Designing an antibody against a cupin domain

A surface that mixes exposed hydrophobic groups with charges of both signs poses a chemical problem: a binder must cover the nonpolar parts while compensating any charge it strips of water. This site, on a cupin domain-containing protein from Acidobacteriota, combined leucines and a valine with acidic residues, arginines and histidines.

Target sequence: MSSLPRLYQWDEIALEKVTEMVARKVVVGDREMLAQVYLKQGTLVPLHEHESEQMTYVLQGALRFLVDGEELTVREGEVLRIPGHRAHQVVALEDTFVLGVFSPVRNAVTA

Starting antibody Fv: VH: EVQLVESGGGLVQPGGSLRLSCAASEFSFSDYRMSWVRQAPGKGLEWVSVIFYDGRTKYADSVKGRFTISRDNSKNTLYLQMNSLRAEDTGVYYCARLYLSELDYWGQGTLVTVSS VL: DIQMTQSPSSLSASVGDRVTITCQASQDIFFNLNWYQQKPGKAPKLLIFDADTLETGVPSRFSASGSGTDFTFTISSLQPEDIATYYCHQGLFYPQTFGQGTRLEIK

Backbone model:
Amino acid sequence: MSSLPRLYQWDEIALEKVTEMVARKVVVGDREMLAQVYLKQGTLVPLHEHESEQMTYVLQGALRFLVDGEELTVREGEVLRIPGHRAHQVVALEDTFVLGVFSPVRNAVTA
Amino acid sequence: EVQLVESGGGLVQPGGSLRLSCAASEFSFSDYRMSWVRQAPGKGLEWVSVIFYDGRTKYADSVKGRFTISRDNSKNTLYLQMNSLRAEDTGVYYCARLYLSELDYWGQGTLVTVSS
Amino acid sequence: DIQMTQSPSSLSASVGDRVTITCQASQDIFFNLNWYQQKPGKAPKLLIFDADTLETGVPSRFSASGSGTDFTFTISSLQPEDIATYYCHQGLFYPQTFGQGTRLEIK
């Protein structure tokens, strides 16, 4: 069952409201996951870290990352790669839409 | 329970050198950043240095160029090589584990005295 | 560098009193403010992280709040075992920095 090909259509995946400021859709494979993430201007994603390597592709808007105490601004059309276990915090500078890629799959289970 | 045990403190003359060790156990040492924090007698806490799990390092300006933090993940041990020691380096040196932005576990400390 | 200004430097209170300590950061540190307790002759111990979250095993009489630059630490009903020096700390930016400490005594 997990070994069979699957076609996913983003517009048919239910939008999950994570907070009042953040919503997402996820597609989970065996070794990676894709997340479409929508962030309202001013959104703070608090400092966190995870095993998974992360690539954040900003499709619209801009994000300010703090990674290991260093500021990096990622704008429309840019991709930031964050190796696993690197602490990072994010502020949305405007309404922002990103494609996040994580490998391995994150264990971000809602409690 | 996470355990951190410092050793290697002692009395040393100004200009001398000393190497501190911190033995870590009961957690996956290689997955964490590790820090040294010091405390002069009767004074507050001062951050000294951090080493990342991949070997990157950062230092307080007061020790930069004189101190070298290192780690041996195969031995679960953190080190601080202290060279060109000064009287103001006197204090208790703590090994601490860094998670996100907090120092969640601390060792008992080892005393370094720099005196003529 | 971020300066952490802690107030008061020392205080004396009776068992059962409400105790409040403040901490100001010279720059916005968001919620990245930690509180440590250090008893005489001992290593510091993390009590509170993320400005308001109690570490496991910390008694509920301890609480904290704040964000940005202004933070508050409270002991709702002081106990004899709370004799210690308390430190605020930010670890978001390097160099990491501590407040100067607040020495708490029981009358």

All structures here were modeled, and every effect on binding is a prediction rather than a measurement. H: and L: mark the antibody's heavy and light chains, unprefixed residues belong to the target, and numbering is sequential along each chain.

Initially, CDR-H2 formed salt bridges from H:D54 to R86, H:R56 to D68 and H:K58 to E70. In CDR-H3, H:L100 lay against the loop residues L47, H48 and E49, while the light chain covered L44, L66 and V91 on the strands. Each trial modified the best design so far, called the parent.

Trial 1, H:D31->Q/L:F30->Y/L:L92->M, was strongly disfavored by the calculation. In the parent, H:D31 grazed H85, L:F30 covered L44, Q89 and V91, and L:L92 met L47 and L66. The variant could not be placed reliably, leaving the cause unclear, and was dropped.

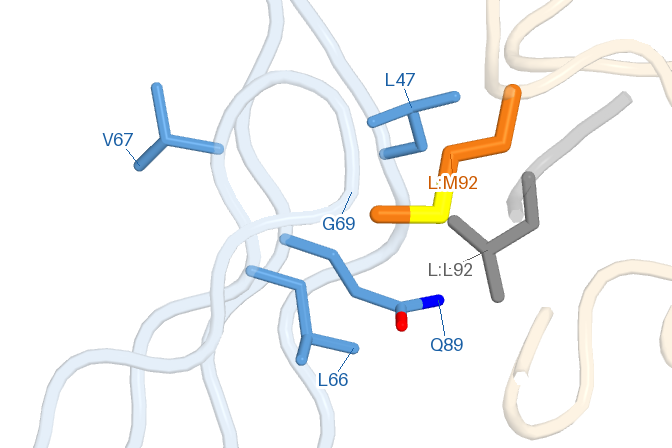
L:L92->M is shown with the old side chain gray, the new one orange, and target residues including L47 and L66 blue. Each close-up shows one of several predicted models, with close polar atoms joined by dashes; the discussion ignores those that don't recur across predictions.

Trial 2, H:R56->K/H:Y99->L/L:F30->W, gave a large predicted loss. It altered the salt bridge partner of D68, the ring beside E49 and the ring over L44. Shorter lysine or bulkier tryptophan may have fitted poorly, but no dependable pose emerged to test either idea.

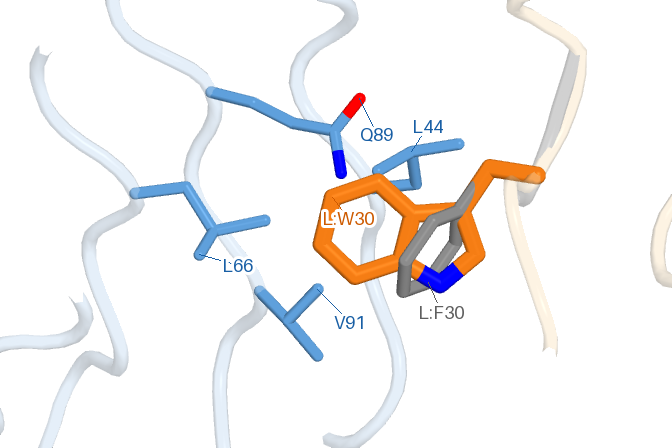
L:F30->W is overlaid on the parent's pose near L44, L66, Q89 and V91.

In trial 3, L:F30->Y/L:F31->I came out ahead in the prediction and became the parent. In CDR-L1, L:Y30 kept L44 and V91 while exchanging Q89 for L66, and L:I31 reached P46 as well as L44. Better coverage of this nonpolar patch plausibly outweighed the lost contact between H:Y99 and E49. Tyrosine had also appeared in trial 1, so the accompanying mutations evidently mattered.

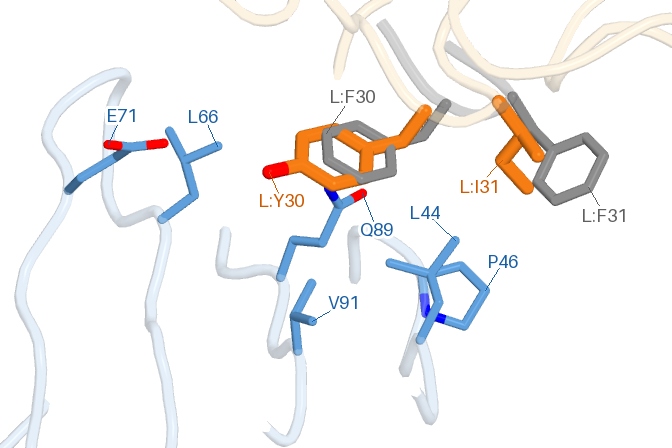
L:F30->Y/L:F31->I is shown with L44, P46, L66 and V91.

Trial 4, H:R56->V/H:K58->L, was predicted to diminish binding sharply. Hydrocarbon side chains cannot replace salt bridges to D68 and E70, and probably left those carboxylates uncompensated. The model found no convincing bound arrangement.

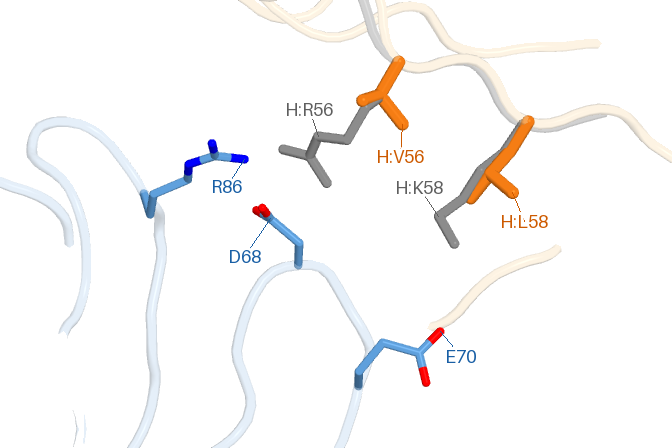
H:R56->V/H:K58->L is overlaid on the parent's pose near D68, E70 and R86.

Trial 5, H:R56->A/L:F93->D, fell far behind in the prediction. Alanine removed the charge paired with D68, while aspartate put a carboxylate where a CDR-L3 ring had rested on L66. Either could have been costly, and the variant's pose was too uncertain to interpret.

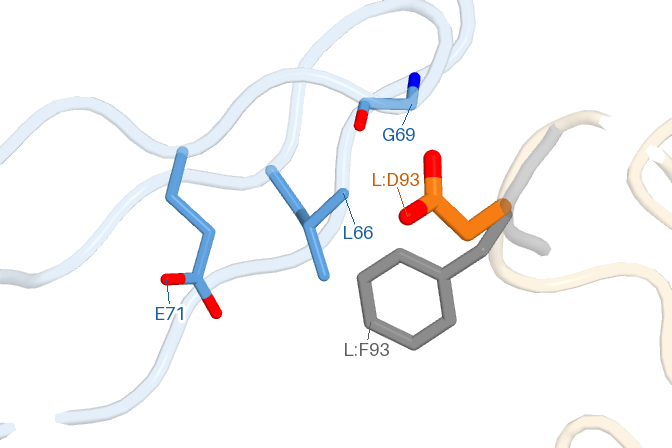
L:F93->D is overlaid on the parent's pose near L66, G69 and E71.

Trial 6, H:F52->G/H:Y53->S/H:K58->R, left the prediction essentially unchanged, so the parent stayed. The small residues gave up ring contacts with D68, H85 and R86, along with a hydrogen bond to the H85 backbone. However, H:R58 kept the E70 salt bridge and bonded to the D68 backbone, and L:Y30 gained a hydrogen bond to E71. These gains may have offset the losses.

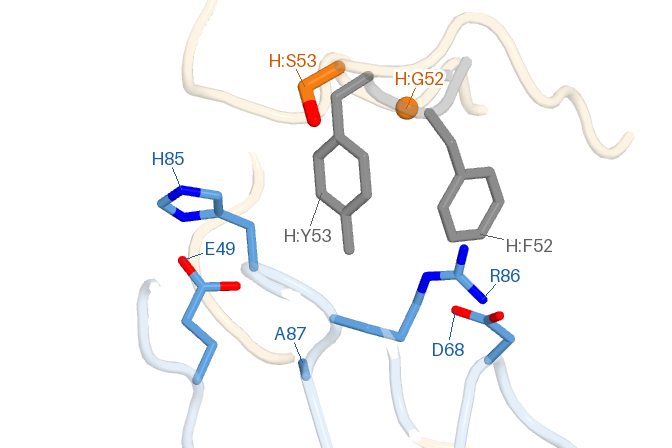
H:F52->G/H:Y53->S is shown with E49, D68, H85 and R86.

Trial 7, H:Y53->K/L:L92->H/L:F93->H, produced a predicted gain and was carried forward. H:K53 preserved the bond to the H85 backbone and added a salt bridge to E49, which H:Y99 also touched again. L:H92 left L47 but kept L66 and hydrogen-bonded to E71, while L:H93 traded L66 for contact with E71 and a bond to the G69 backbone. Polar partners seemed to suit these acidic surroundings, though no single mutation could be credited.

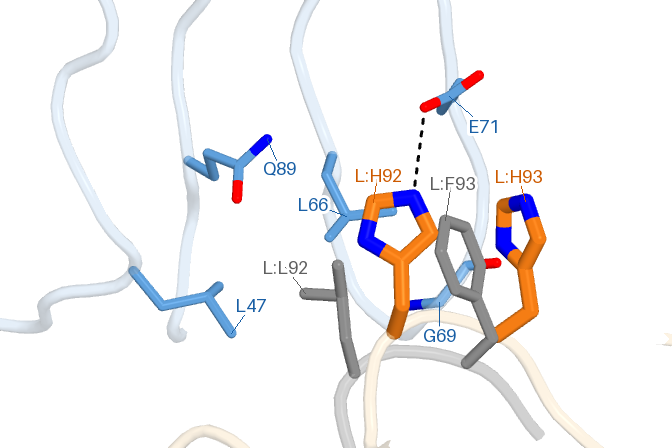
L:L92->H/L:F93->H is shown with L47, L66, G69 and E71.

In trial 8, H:S28->T/H:F29->V was favored by the calculation and kept. Neither CDR-H1 position touched the target consistently before or after, so the contacts did not explain the result.

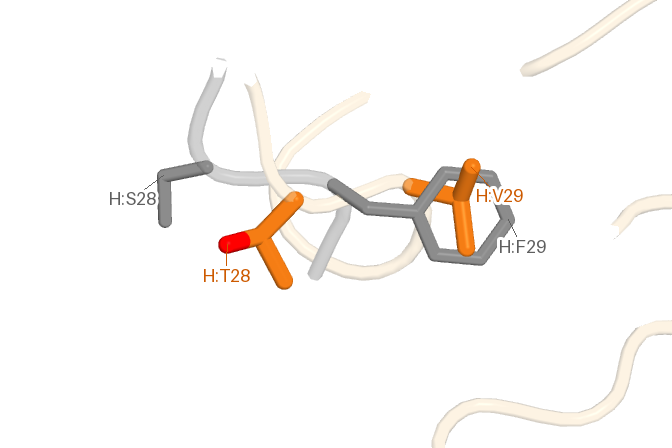
H:S28->T/H:F29->V is shown, with no target residue near enough to draw.

Trial 9, H:K58->N/L:I31->M, was expected to reduce affinity greatly. The shorter, neutral asparagine lost the E70 salt bridge, and methionine only brushed L44, where branched isoleucine had sat against both L44 and P46. Charge pairing and nonpolar fit apparently suffered together.

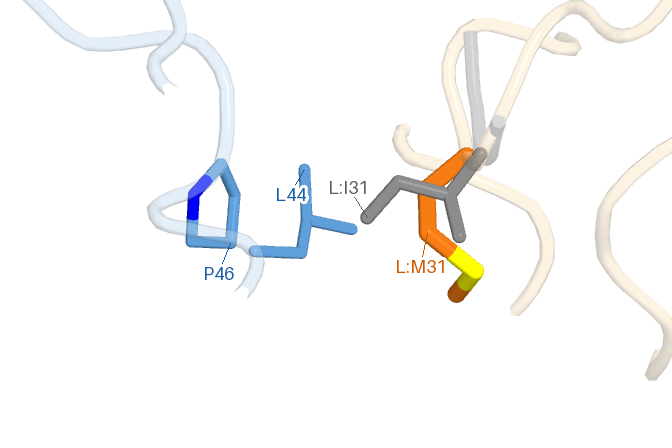
L:I31->M is shown beside L44 and P46.

Trial 10, H:F52->W/H:L100->M/L:N32->H, came out far behind in the prediction. Previously, H:F52 had met D68, H:L100 had lain along L47 through E49, and L:N32 had touched L47 and hydrogen-bonded to Q89. The larger or longer replacements may have crowded these contacts, although no trustworthy pose was obtained.

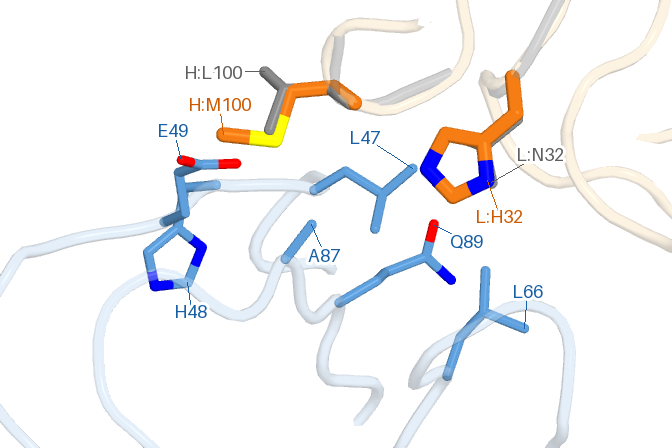
H:L100->M/L:N32->H is overlaid on the parent's pose near L47, H48, E49 and Q89.

Trial 11, H:E102->R/L:T53->K/L:H93->F, was predicted to boost binding and became the parent. L:H93 had by then only skimmed L66, G69 and E71, whereas phenylalanine settled against E71. L:Y30 also gained a hydrogen bond to R64. The other positions, in CDR-H3 and CDR-L2, made no lasting target contact before or after, although their added positive charge might have complemented the acidic site from a distance.

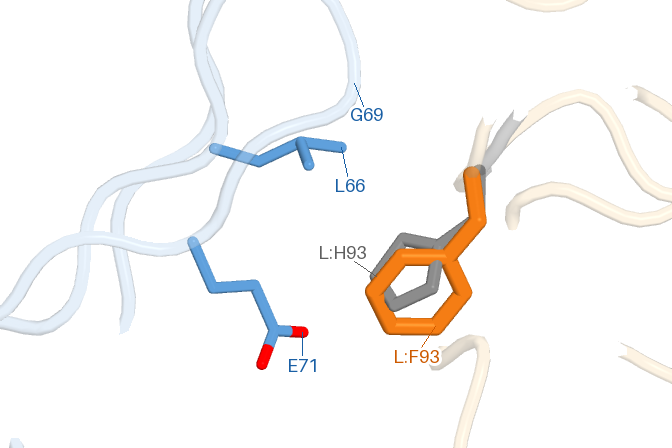
L:H93->F is shown with L66, G69 and E71.

Trial 12, H:D54->Q/H:R56->K, brought a large predicted loss. Neutral glutamine hardly reached R86, and lysine no longer held D68, so the salt bridges at these positions disappeared. Lysine retained the positive charge, suggesting that arginine's reach or its broad guanidinium group mattered for engaging D68.

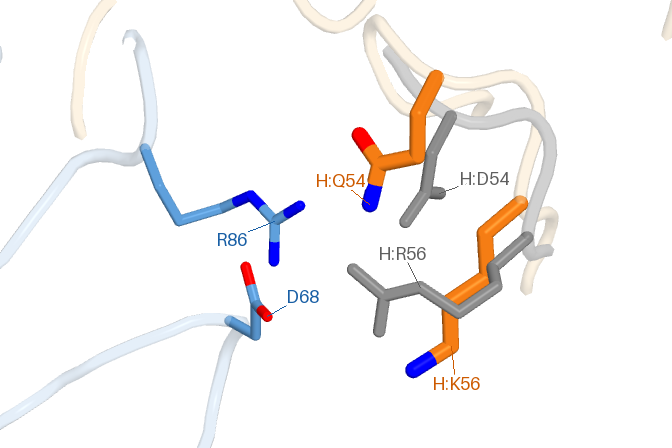
H:D54->Q/H:R56->K is shown with D68 and R86.

In trial 13, H:K53->Y/H:S101->G/L:Y30->N was heavily disfavored by the calculation. It removed the charge facing E49, a serine that grazed L47, and the tyrosine that bonded to R64 and covered V91. Without a credible pose, their separate effects remained unknown.

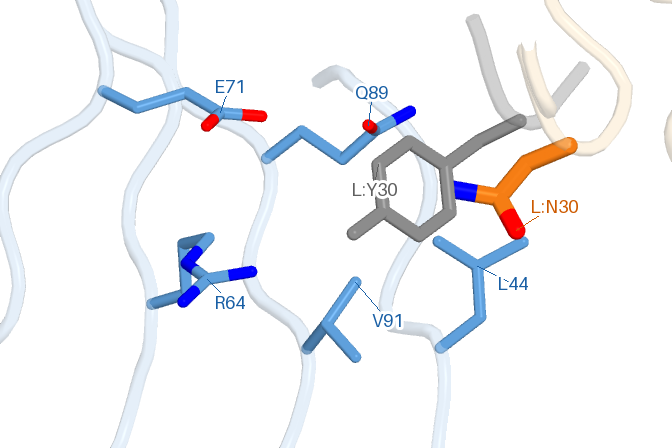
L:Y30->N is shown with L44, R64, Q89 and V91.

Trial 14, H:D54->S/H:S101->D, was expected to reduce affinity. H:D101 pressed against L47, and the light chain added contacts with L66, V67 and E71. Yet serine lost R86, the salt bridges to D68 and E70 vanished, and H:F52 left D68. The new contacts apparently could not repay this wider release of CDR-H2.

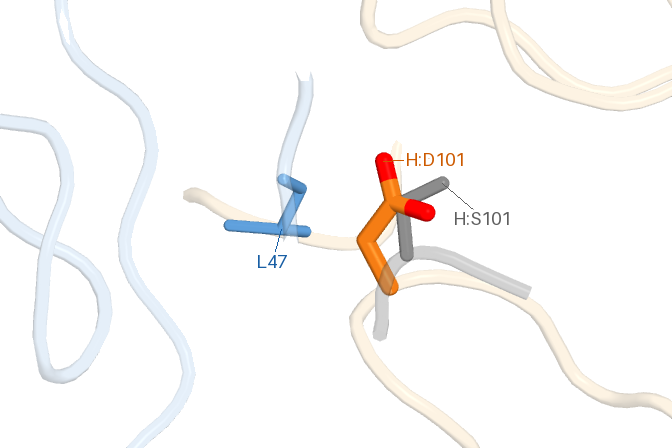
H:S101->D is shown beside L47.

Trial 15, H:Y99->I/L:Y30->N, was predicted to diminish binding markedly. H:I99 lost a marginal contact with E49, and L:N30 lay against L44 and Q89 instead of engaging R64 and V91. H:K53 also lost its bond to the H85 backbone, and L:I31 left P46. Together with trial 13, this cast suspicion on L:Y30->N without isolating it.

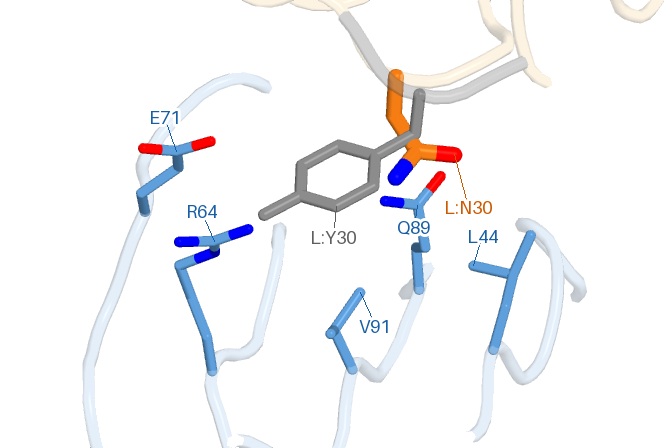
L:Y30->N is shown among L44, R64, E71, Q89 and V91.

The best design was the product of trial 11, which built on trials 3, 7 and 8 and stood far ahead of the start in the prediction, with a confidently modeled interface. It carried H:S28->T/H:F29->V/H:Y53->K/H:E102->R and L:F30->Y/L:F31->I/L:T53->K/L:L92->H, with L:F93 restored.

Final sequence: VH: EVQLVESGGGLVQPGGSLRLSCAASEFTVSDYRMSWVRQAPGKGLEWVSVIFKDGRTKYADSVKGRFTISRDNSKNTLYLQMNSLRAEDTGVYYCARLYLSRLDYWGQGTLVTVSS VL: DIQMTQSPSSLSASVGDRVTITCQASQDIYINLNWYQQKPGKAPKLLIFDADKLETGVPSRFSASGSGTDFTFTISSLQPEDIATYYCHQGHFYPQTFGQGTRLEIK

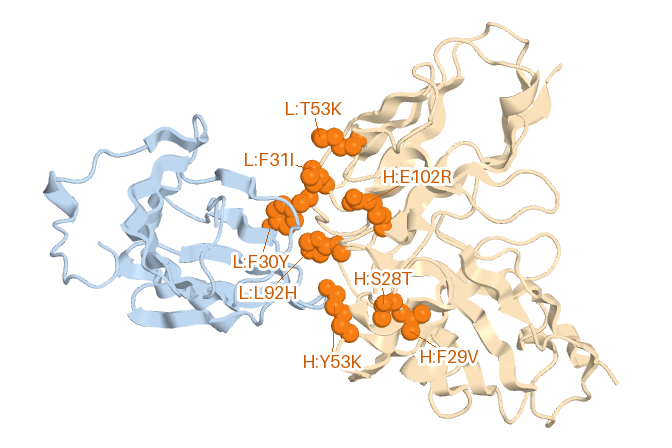
The final complex is shown with the target pale blue, the binder pale orange, and side chains that differ from the start as orange spheres.

For this target, the predictions favored a CDR-H2 with matched charges: H:K53 for E49, H:D54 for R86, H:R56 for D68, and a long cation such as H:K58 for E70. Across the nonpolar patch, they favored L:Y30 covering V91 while bonding to R64, and branched L:I31 against L44 and P46. L:H92 spanned L66 and E71, with the L:F93 ring also against E71. Aliphatic H:L100 along the L47 loop and polar L:N32 at Q89 were retained throughout.

The predictions argued against neutralizing the CDR-H2 charges, replacing H:R56 even with lysine, or shrinking L:Y30 to asparagine. Because every trial combined mutations, these preferences remain inferences about each position.